Substitutions in an antibody Fv against a Bradyrhizobium Rap1a/Tai family immunity protein

The target is a Rap1a/Tai family immunity protein from Bradyrhizobium: MTKTIMLTALALALLTTETLAQTSTGGIQRYVSADTLHEWCERKDIRATYYVAGVLDALMLNANNAPVCLPAESTLTQARDVVCKYLRENPAKRRYNTASSVWSAQSEAWPCKQ

The starting design is an antibody Fv: VH: QVQLVQSGAEVKKPGSSVKVSCKASGGSISNSAFSWVRQAPGQGLEWMGWINVSYDYTNYAQKFQGRVIITADESSNTAYMELNSLKSEDTAVYYCAKYERLPDKKKPGFYVNVMDIWGQGTMVTVSS VL: DIVLTQTPLSLPVSLGDQASISCRSSQSLDQYPGLVSFHWYLQKPGQSPKLLIYKTSNRVSGVPDRFSGSGSGTDFTLKISRVEAEDLGVYFCSQTGFLMPITFGAGTKLELK

A model of the two together, with the target as the first chain:
């Protein structure tokens, strides 16, 4: 009786976790919203730093559209602060894709030379 | 001015491979990206894949994954596309196209990378 | 993948006519500022494609001002105010997006009546 109840409860918790993960992956446009990144920025959450790093690293590999011209001396902390400032100052732009906001923020702060 | 000159036309048998070259002049391919685009006779344009030369990073269209290899050799200033296991429906003109960073005239300081410089094309005919 | 649908597929004109070519994307591009861009190419007979308009409305250097591009969301348009003989050929729309396959429209053949 007791062992059966514990196994049932554990199985139910695992099923609910897997179900939520499955529904969250279907049709996903993005994992992190600009509102979420903005909240991480305001709370000084390290996740803002790692998110910005991941997006910039991917943008630098993907040279077929969105150029990135970060100076060699720039730091990840500076790039994070630029993105966080952009989101704080532009609440209407938080409706756009979050990676677009990262790209736009760094492009404004560090424009490519012609 | 960068110019792209491709290797000459080729006639291939089904099951063989072809490697098309795309030599750049008037500029280095270092820090450059290239796409390969093909056009079957009388048909539209079909993107095959691209390479970011700086990172030796490639991305292939799903249709060609496993059959296409895109490379670059900075010492010869040449990009390459190899297509394996050729079929008759691979008969096409194959273009290389170099990305150029162009300014957005409506948003000063903003740019876009776009396929601006194209090679002359290489006809590949696959027949028995 | 983003599917681009061009209309018309054939556009017969007389020299001096205004021409308008439409391209519709299967997805709105408005949510991806800077990360998805829309372009127009012209392929003259026997030639490679040439970039004509990039990022919706920017003319490449040397492209005459009789060419104009516009659009947003799913709907994009190329207009030629007065068609000249050198404008004849096949026009392709194209999109490029971050971590997406590059796609082209099927083409619009601009030809004399």
């Amino acid at each position: 009786m007791t062992k059966t109840i514990m196994l049932t409860a554990l199985a139910l918790a695992l099923l609910t976790t897997e179900t939520l993960a499955q529904t969250s992956t279907g049709g996903i446009q993005r994992y992190v919203s600009a509102d979420t990144l903005h909240e991480w920025c305001e709370r000084k959450d390290i996740r803002a730093t790692y998110y910005v790093a991941g997006v910039l690293d991917a943008l630098m590999l993907n040279a077929n559209n969105a150029p990135v011209c970060l100076p060699a001396e720039s730091t990840l902390t500076q790039a994070r602060d630029v993105v966080c400032k952009y989101l704080r100052e532009n609440p209407a732009k938080r409706r756009y894709n979050t990676a677009s906001s990262v790209w736009s923020a760094q492009s404004e702060a560090w424009p490519c030379k012609q | 001015q960068v110019q792209l000159v491709q290797s000459g036309a080729e006639v291939k048998k089904p099951g063989s491979s072809v490697k098309v070259s795309c030599k750049a002049s008037g500029g280095s391919i270092s820090n450059s990206a290239f796409s390969w685009v093909r056009q079957a006779p009388g048909q539209g344009l079909e993107w095959m894949g691209w390479i970011n030369v700086s990172y030796d990073y490639t991305n292939y269209a799903q249709k060609f994954q496993g059959r296409v290899i895109i490379t670059a050799d900075e010492s010869s200033n040449t990009a390459y596309m190899e297509l394996n296991s050729l079929k008759s429906e691979d008969t096409a003109v194959y273009y290389c196209a170099k990305y150029e960073r162009l300014p957005d005239k409506k948003k000063p300081g903003f740019y876009v990378n776009v396929m601006d410089i194209w090679g002359q094309g290489t006809m590949v005919t696959v027949s028995s | 993948d983003i599917v681009l649908t061009q209309t018309p597929l054939s556009l017969p004109v007389s020299l001096g006519d205004q021409a308008s070519i439409s391209c519709r994307s299967s997805q709105s591009l408005d949510q991806y500022p800077g990360l998805v861009s829309f372009h127009w190419y012209l392929q003259k007979p026997g030639q490679s494609p040439k970039l004509l308009i990039y990022k919706t409305s920017n003319r490449v250097s040397g492209v005459p001002d009789r060419f104009s591009g516009s659009g947003s969301g799913t709907d994009f348009t190329l207009k030629i105010s007065r068609v000249e003989a050198e404008d004849l050929g096949v026009y392709f729309c194209s999109q490029t997006g971050f971590l997406m396959p590059i796609t082209f429209g099927a083409g619009t053949k601009l030809e004399l009546k």

All structures and outcomes here are computed predictions, untested by experiment. Binder residues are marked HC (heavy chain) or LC (light chain), and numbering is sequential along each chain.

The Fv sits around the target's N62–P67 loop. HC W50, Y99 and N113 lie against target N64, while HC N113 and LC L35, S37 and T96 hydrogen-bond to target N65. HC Y55 and Y57 cover the preceding helix at target L61. CDR-H3 extends to the target's C-terminal tail, and CDR-L1 runs along target Y96–W103.

Swapped into the starting design, LC Y32Q boosts predicted binding. This CDR-L1 tyrosine hydrogen-bonds to target Q29 and rests on N97. Glutamine gives up that bond, keeps N97 and reaches target I28, while LC T96 gains contact with target N64. The slimmer, flexible side chain may let the loop settle better. This mutant becomes the working design.

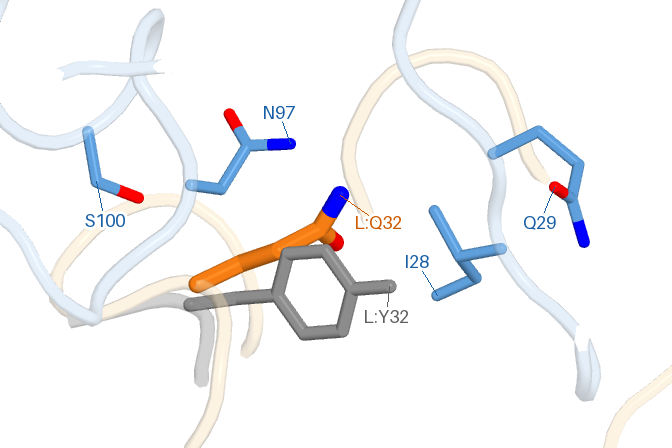
LC Y32Q with target I28, Q29, N97 and S100, showing the old side chain in gray, the new one in orange and target residues in blue. Dashes in these pictures mark polar contacts in a single prediction; some don't hold up in repeat predictions, and the text doesn't count them.

The modeled grip of the LC S37N mutant on the target tightens. Both side chains hydrogen-bond from CDR-L1 to target N65. Nearby, LC L35 now touches target L59, and HC V112 leaves N65. The longer amide may preserve the bond at a spacing that improves hydrophobic packing next door. The substitution joins the working design.

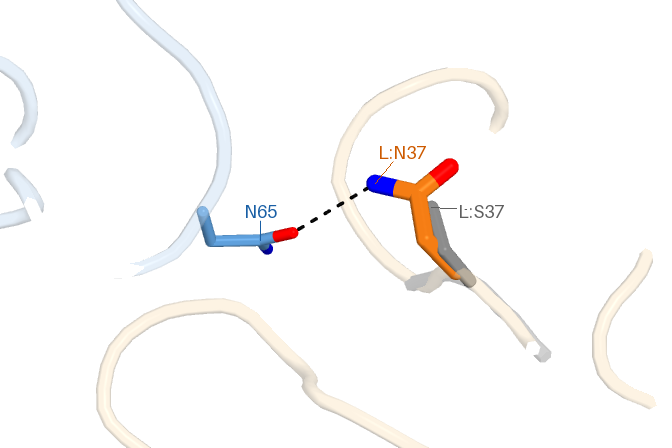
LC S37N beside target N65.

With HC R101W installed, the Fv is predicted to be a far inferior binder. The CDR-H3 arginine lies against target P67 and C112 and hydrogen-bonds to the K113 backbone. The mutant cannot be placed reliably, so its contacts are unknown. A rigid indole probably cannot reproduce arginine's long, flexible reach. Arginine stays.

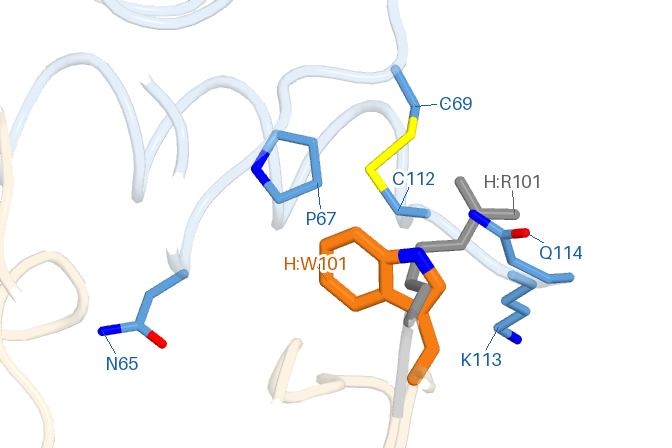
HC R101W among target N65, P67, C69 and C112–Q114.

The next mutant modeled is LC P33L, and it appears to impair binding severely. In CDR-L1, proline rests on target Y96 and its backbone hydrogen-bonds to target S100. Leucine yields no trustworthy pose. Proline's ring may hold the loop in the shape these contacts need, and it is retained.

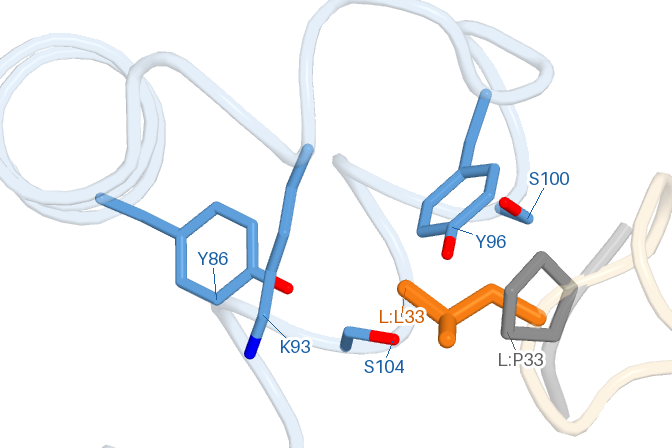
LC P33L with target Y86, K93, Y96, S100 and S104.

For HC Y99H, binding is expected to decrease relative to the working design. Histidine keeps this CDR-H3 position against target N64 and adds a hydrogen bond to its backbone. HC Y55 picks up target M60, but HC N52 loses target A63. The new bond may not repay the cost of burying a smaller, more polar ring. Tyrosine stays.

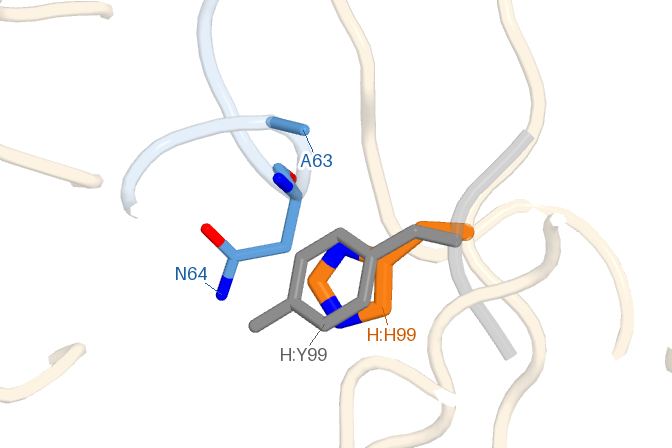
HC Y99H beside target A63 and N64.

With HC G109M introduced, predicted affinity holds about steady. The CDR-H3 glycine only grazes target S107, P111 and C112. Methionine settles against target E108 and P111, while HC Y111 loses its hydrogen bond to the target Q114 backbone. Extra packing here seems to bring little, and the substitution is not carried forward.

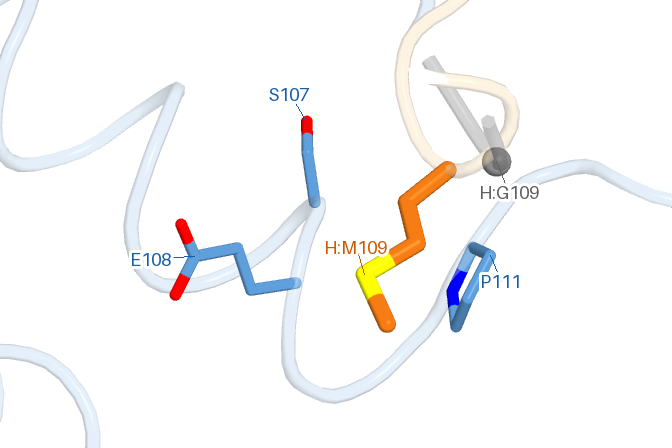
HC G109M with target S107, E108 and P111.

Swapped into the working design, LC G97A does not appreciably alter computed binding. This CDR-L3 glycine skims target N62 and N65, and alanine just brushes N65. Neighboring LC T96 trades its packing against target N64 and N65 for a hydrogen bond to N65, perhaps an even exchange. Glycine remains.

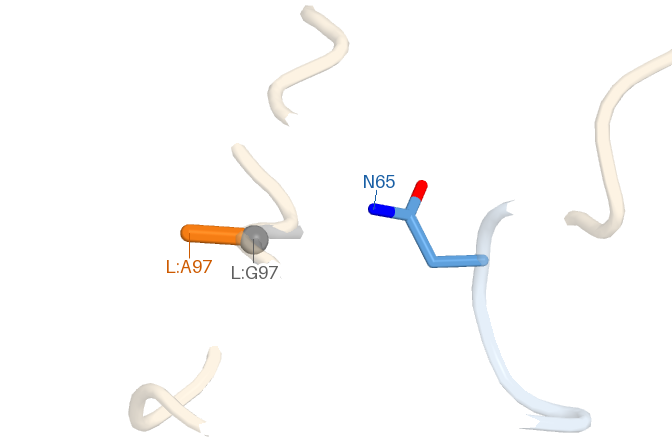
LC G97A beside target N65.

The predicted grip of the HC Y111F mutant neither tightens nor loosens. Phenylalanine keeps the CDR-H3 ring against target P67, C112, K113 and Q114, losing only the hydrogen bond to the Q114 backbone. That suggests the hydroxyl contributes little. The working design keeps tyrosine.

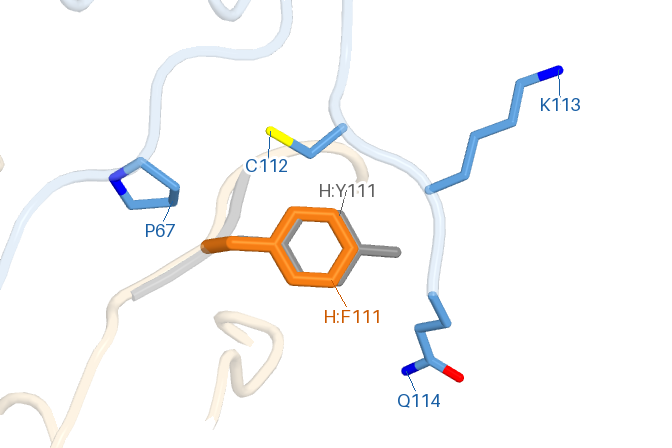
HC Y111F with target P67 and C112–Q114.

With HC Y57M installed, the Fv is expected to be a much poorer binder. The CDR-H2 tyrosine covers target L61, and with methionine there is no dependable model of the complex. Methionine is hydrophobic too, so the broad, rigid face of the ring may be what matters. The mutant is dropped.

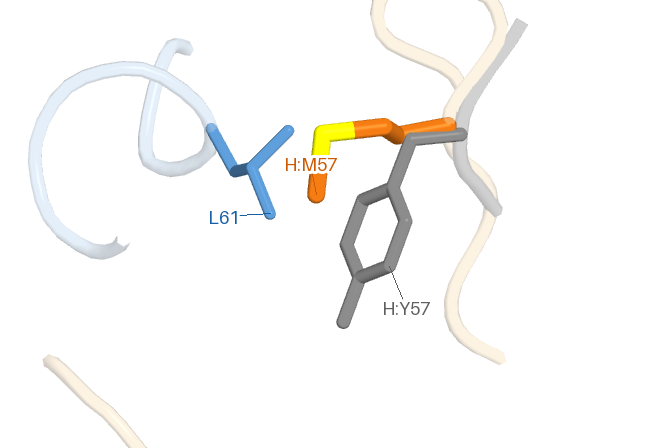
HC Y57M, overlaid on the working design's pose, beside target L61.

HC Y55L is modeled next, and it appears to leave binding essentially unaffected. Leucine takes over the tyrosine's contact with target L61, while HC N113 loses its packing against target N64. An aliphatic side chain seems sufficient at this CDR-H2 position, but the substitution is not adopted.

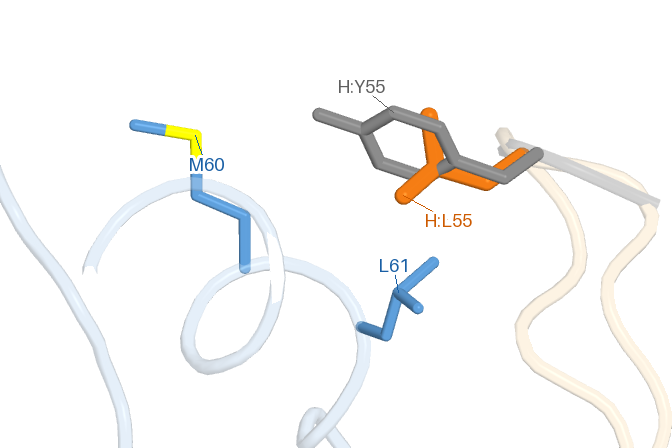
HC Y55L with target M60 and L61.

For LC L35Q, binding is expected to fall far below that of the working design. The CDR-L1 leucine nestles among target L59, A99, S100 and W103, with its backbone bonded to N65. The mutant's placement is too uncertain to read contacts from. A polar amide would probably shed water here without finding enough partners in this largely hydrophobic patch. Leucine stays.

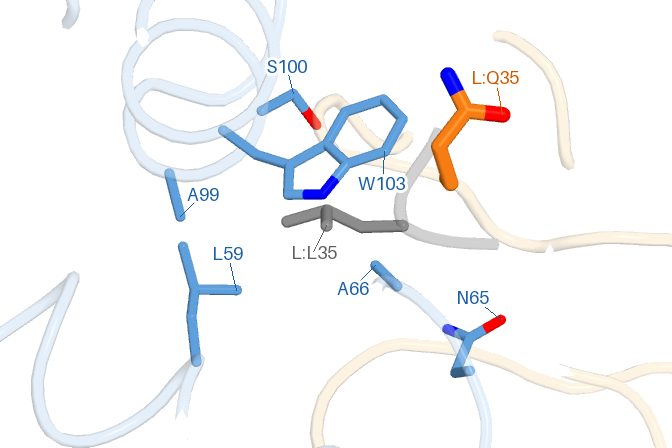
LC L35Q, overlaid on the working design's pose, with target L59, N65, A66, A99, S100 and W103.

With HC Y111L introduced, computed affinity falls. Leucine still touches target C112 and Q114 but loses P67, K113 and the Q114 hydrogen bond. HC R101 also lets go of target C112 and K113, and LC T96 of target N65, although HC Y55 gains target M60. Since phenylalanine is tolerated, the aromatic ring probably both spans this surface and supports the arginine. The mutant is set aside.

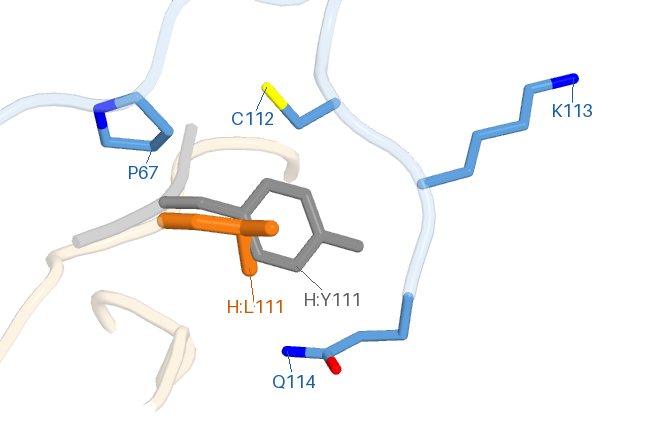
HC Y111L with target P67 and C112–Q114.

Swapped into the working design, HC Y99R sharply impairs predicted binding. Arginine contacts target A63 instead of N64. LC N37 loses its hydrogen bond to target N65 and LC T96 comes away from N64 and N65, though the LC G97 backbone gains a bond to N65. Together with the histidine result, this suggests that tyrosine's large neutral ring fits here and that a long, charged side chain disturbs the surrounding network. Tyrosine again stays.

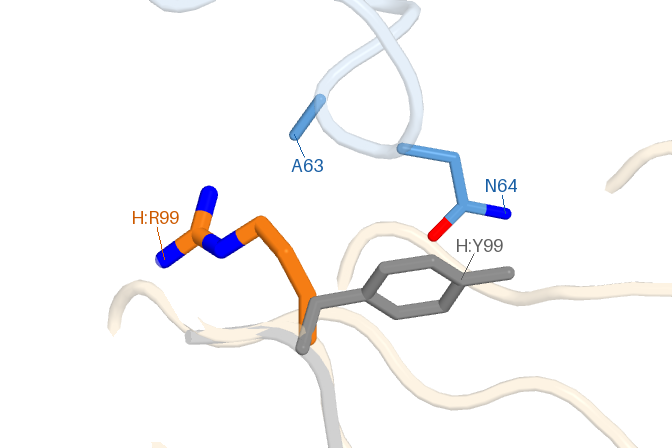
HC Y99R beside target A63 and N64.

The modeled grip of the HC N113H mutant loosens. The CDR-H3 asparagine hydrogen-bonds to the target A63 backbone and pairs its own backbone with that of N65. Histidine still touches target N64, N65 and P67, but both bonds and the A63 contact disappear, and LC T96 slips off N65. The bulkier ring probably cannot match the amide's geometry. Asparagine is retained.

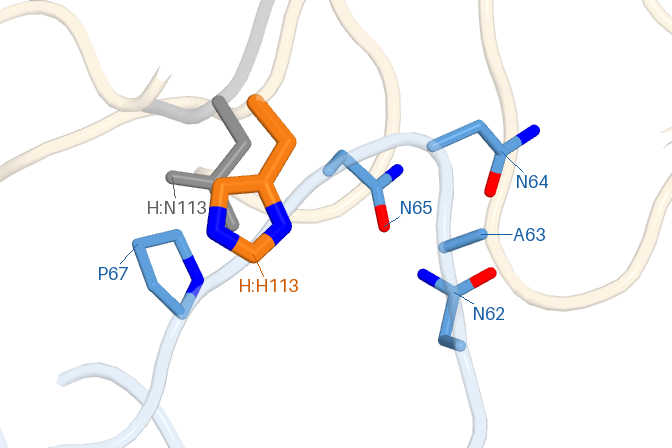
HC N113H with target N62–N65 and P67.

The best design overall carries LC Y32Q/S37N. Its interface is modeled with confidence, and it is predicted to bind far better than the starting design.

Its sequence is: VH: QVQLVQSGAEVKKPGSSVKVSCKASGGSISNSAFSWVRQAPGQGLEWMGWINVSYDYTNYAQKFQGRVIITADESSNTAYMELNSLKSEDTAVYYCAKYERLPDKKKPGFYVNVMDIWGQGTMVTVSS VL: DIVLTQTPLSLPVSLGDQASISCRSSQSLDQQPGLVNFHWYLQKPGQSPKLLIYKTSNRVSGVPDRFSGSGSGTDFTLKISRVEAEDLGVYFCSQTGFLMPITFGAGTKLELK

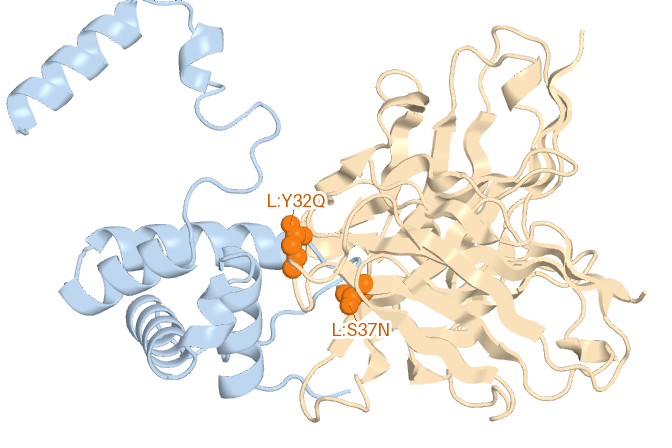
The whole final complex, with the target in pale blue, the Fv in pale orange and the LC Y32Q/S37N side chains as orange spheres.

The predictions favor a binder that meets the target's A63–N65 stretch with well-placed amides, HC N113 and LC N37, alongside tyrosine at HC 99. In CDR-L1 they also favor glutamine over tyrosine at LC 32, proline at LC 33, and leucine at LC 35 for the hydrophobic patch around target L59 and W103. Target L61 is best served by keeping tyrosine at HC 57, while HC 55 accepts tyrosine or leucine. For the target's tail, they favor arginine at HC 101 and an aromatic ring at HC 111, with or without its hydroxyl.

They argue against polarity at LC 35, histidine or arginine at HC 99, bulky rings at HC 101 or HC 113, and giving up the rings at LC 33, HC 57 or HC 111. The side chains tried in place of HC G109 and LC G97 bring no predicted gain, and an added contact or hydrogen bond is not in itself a sign of a better design.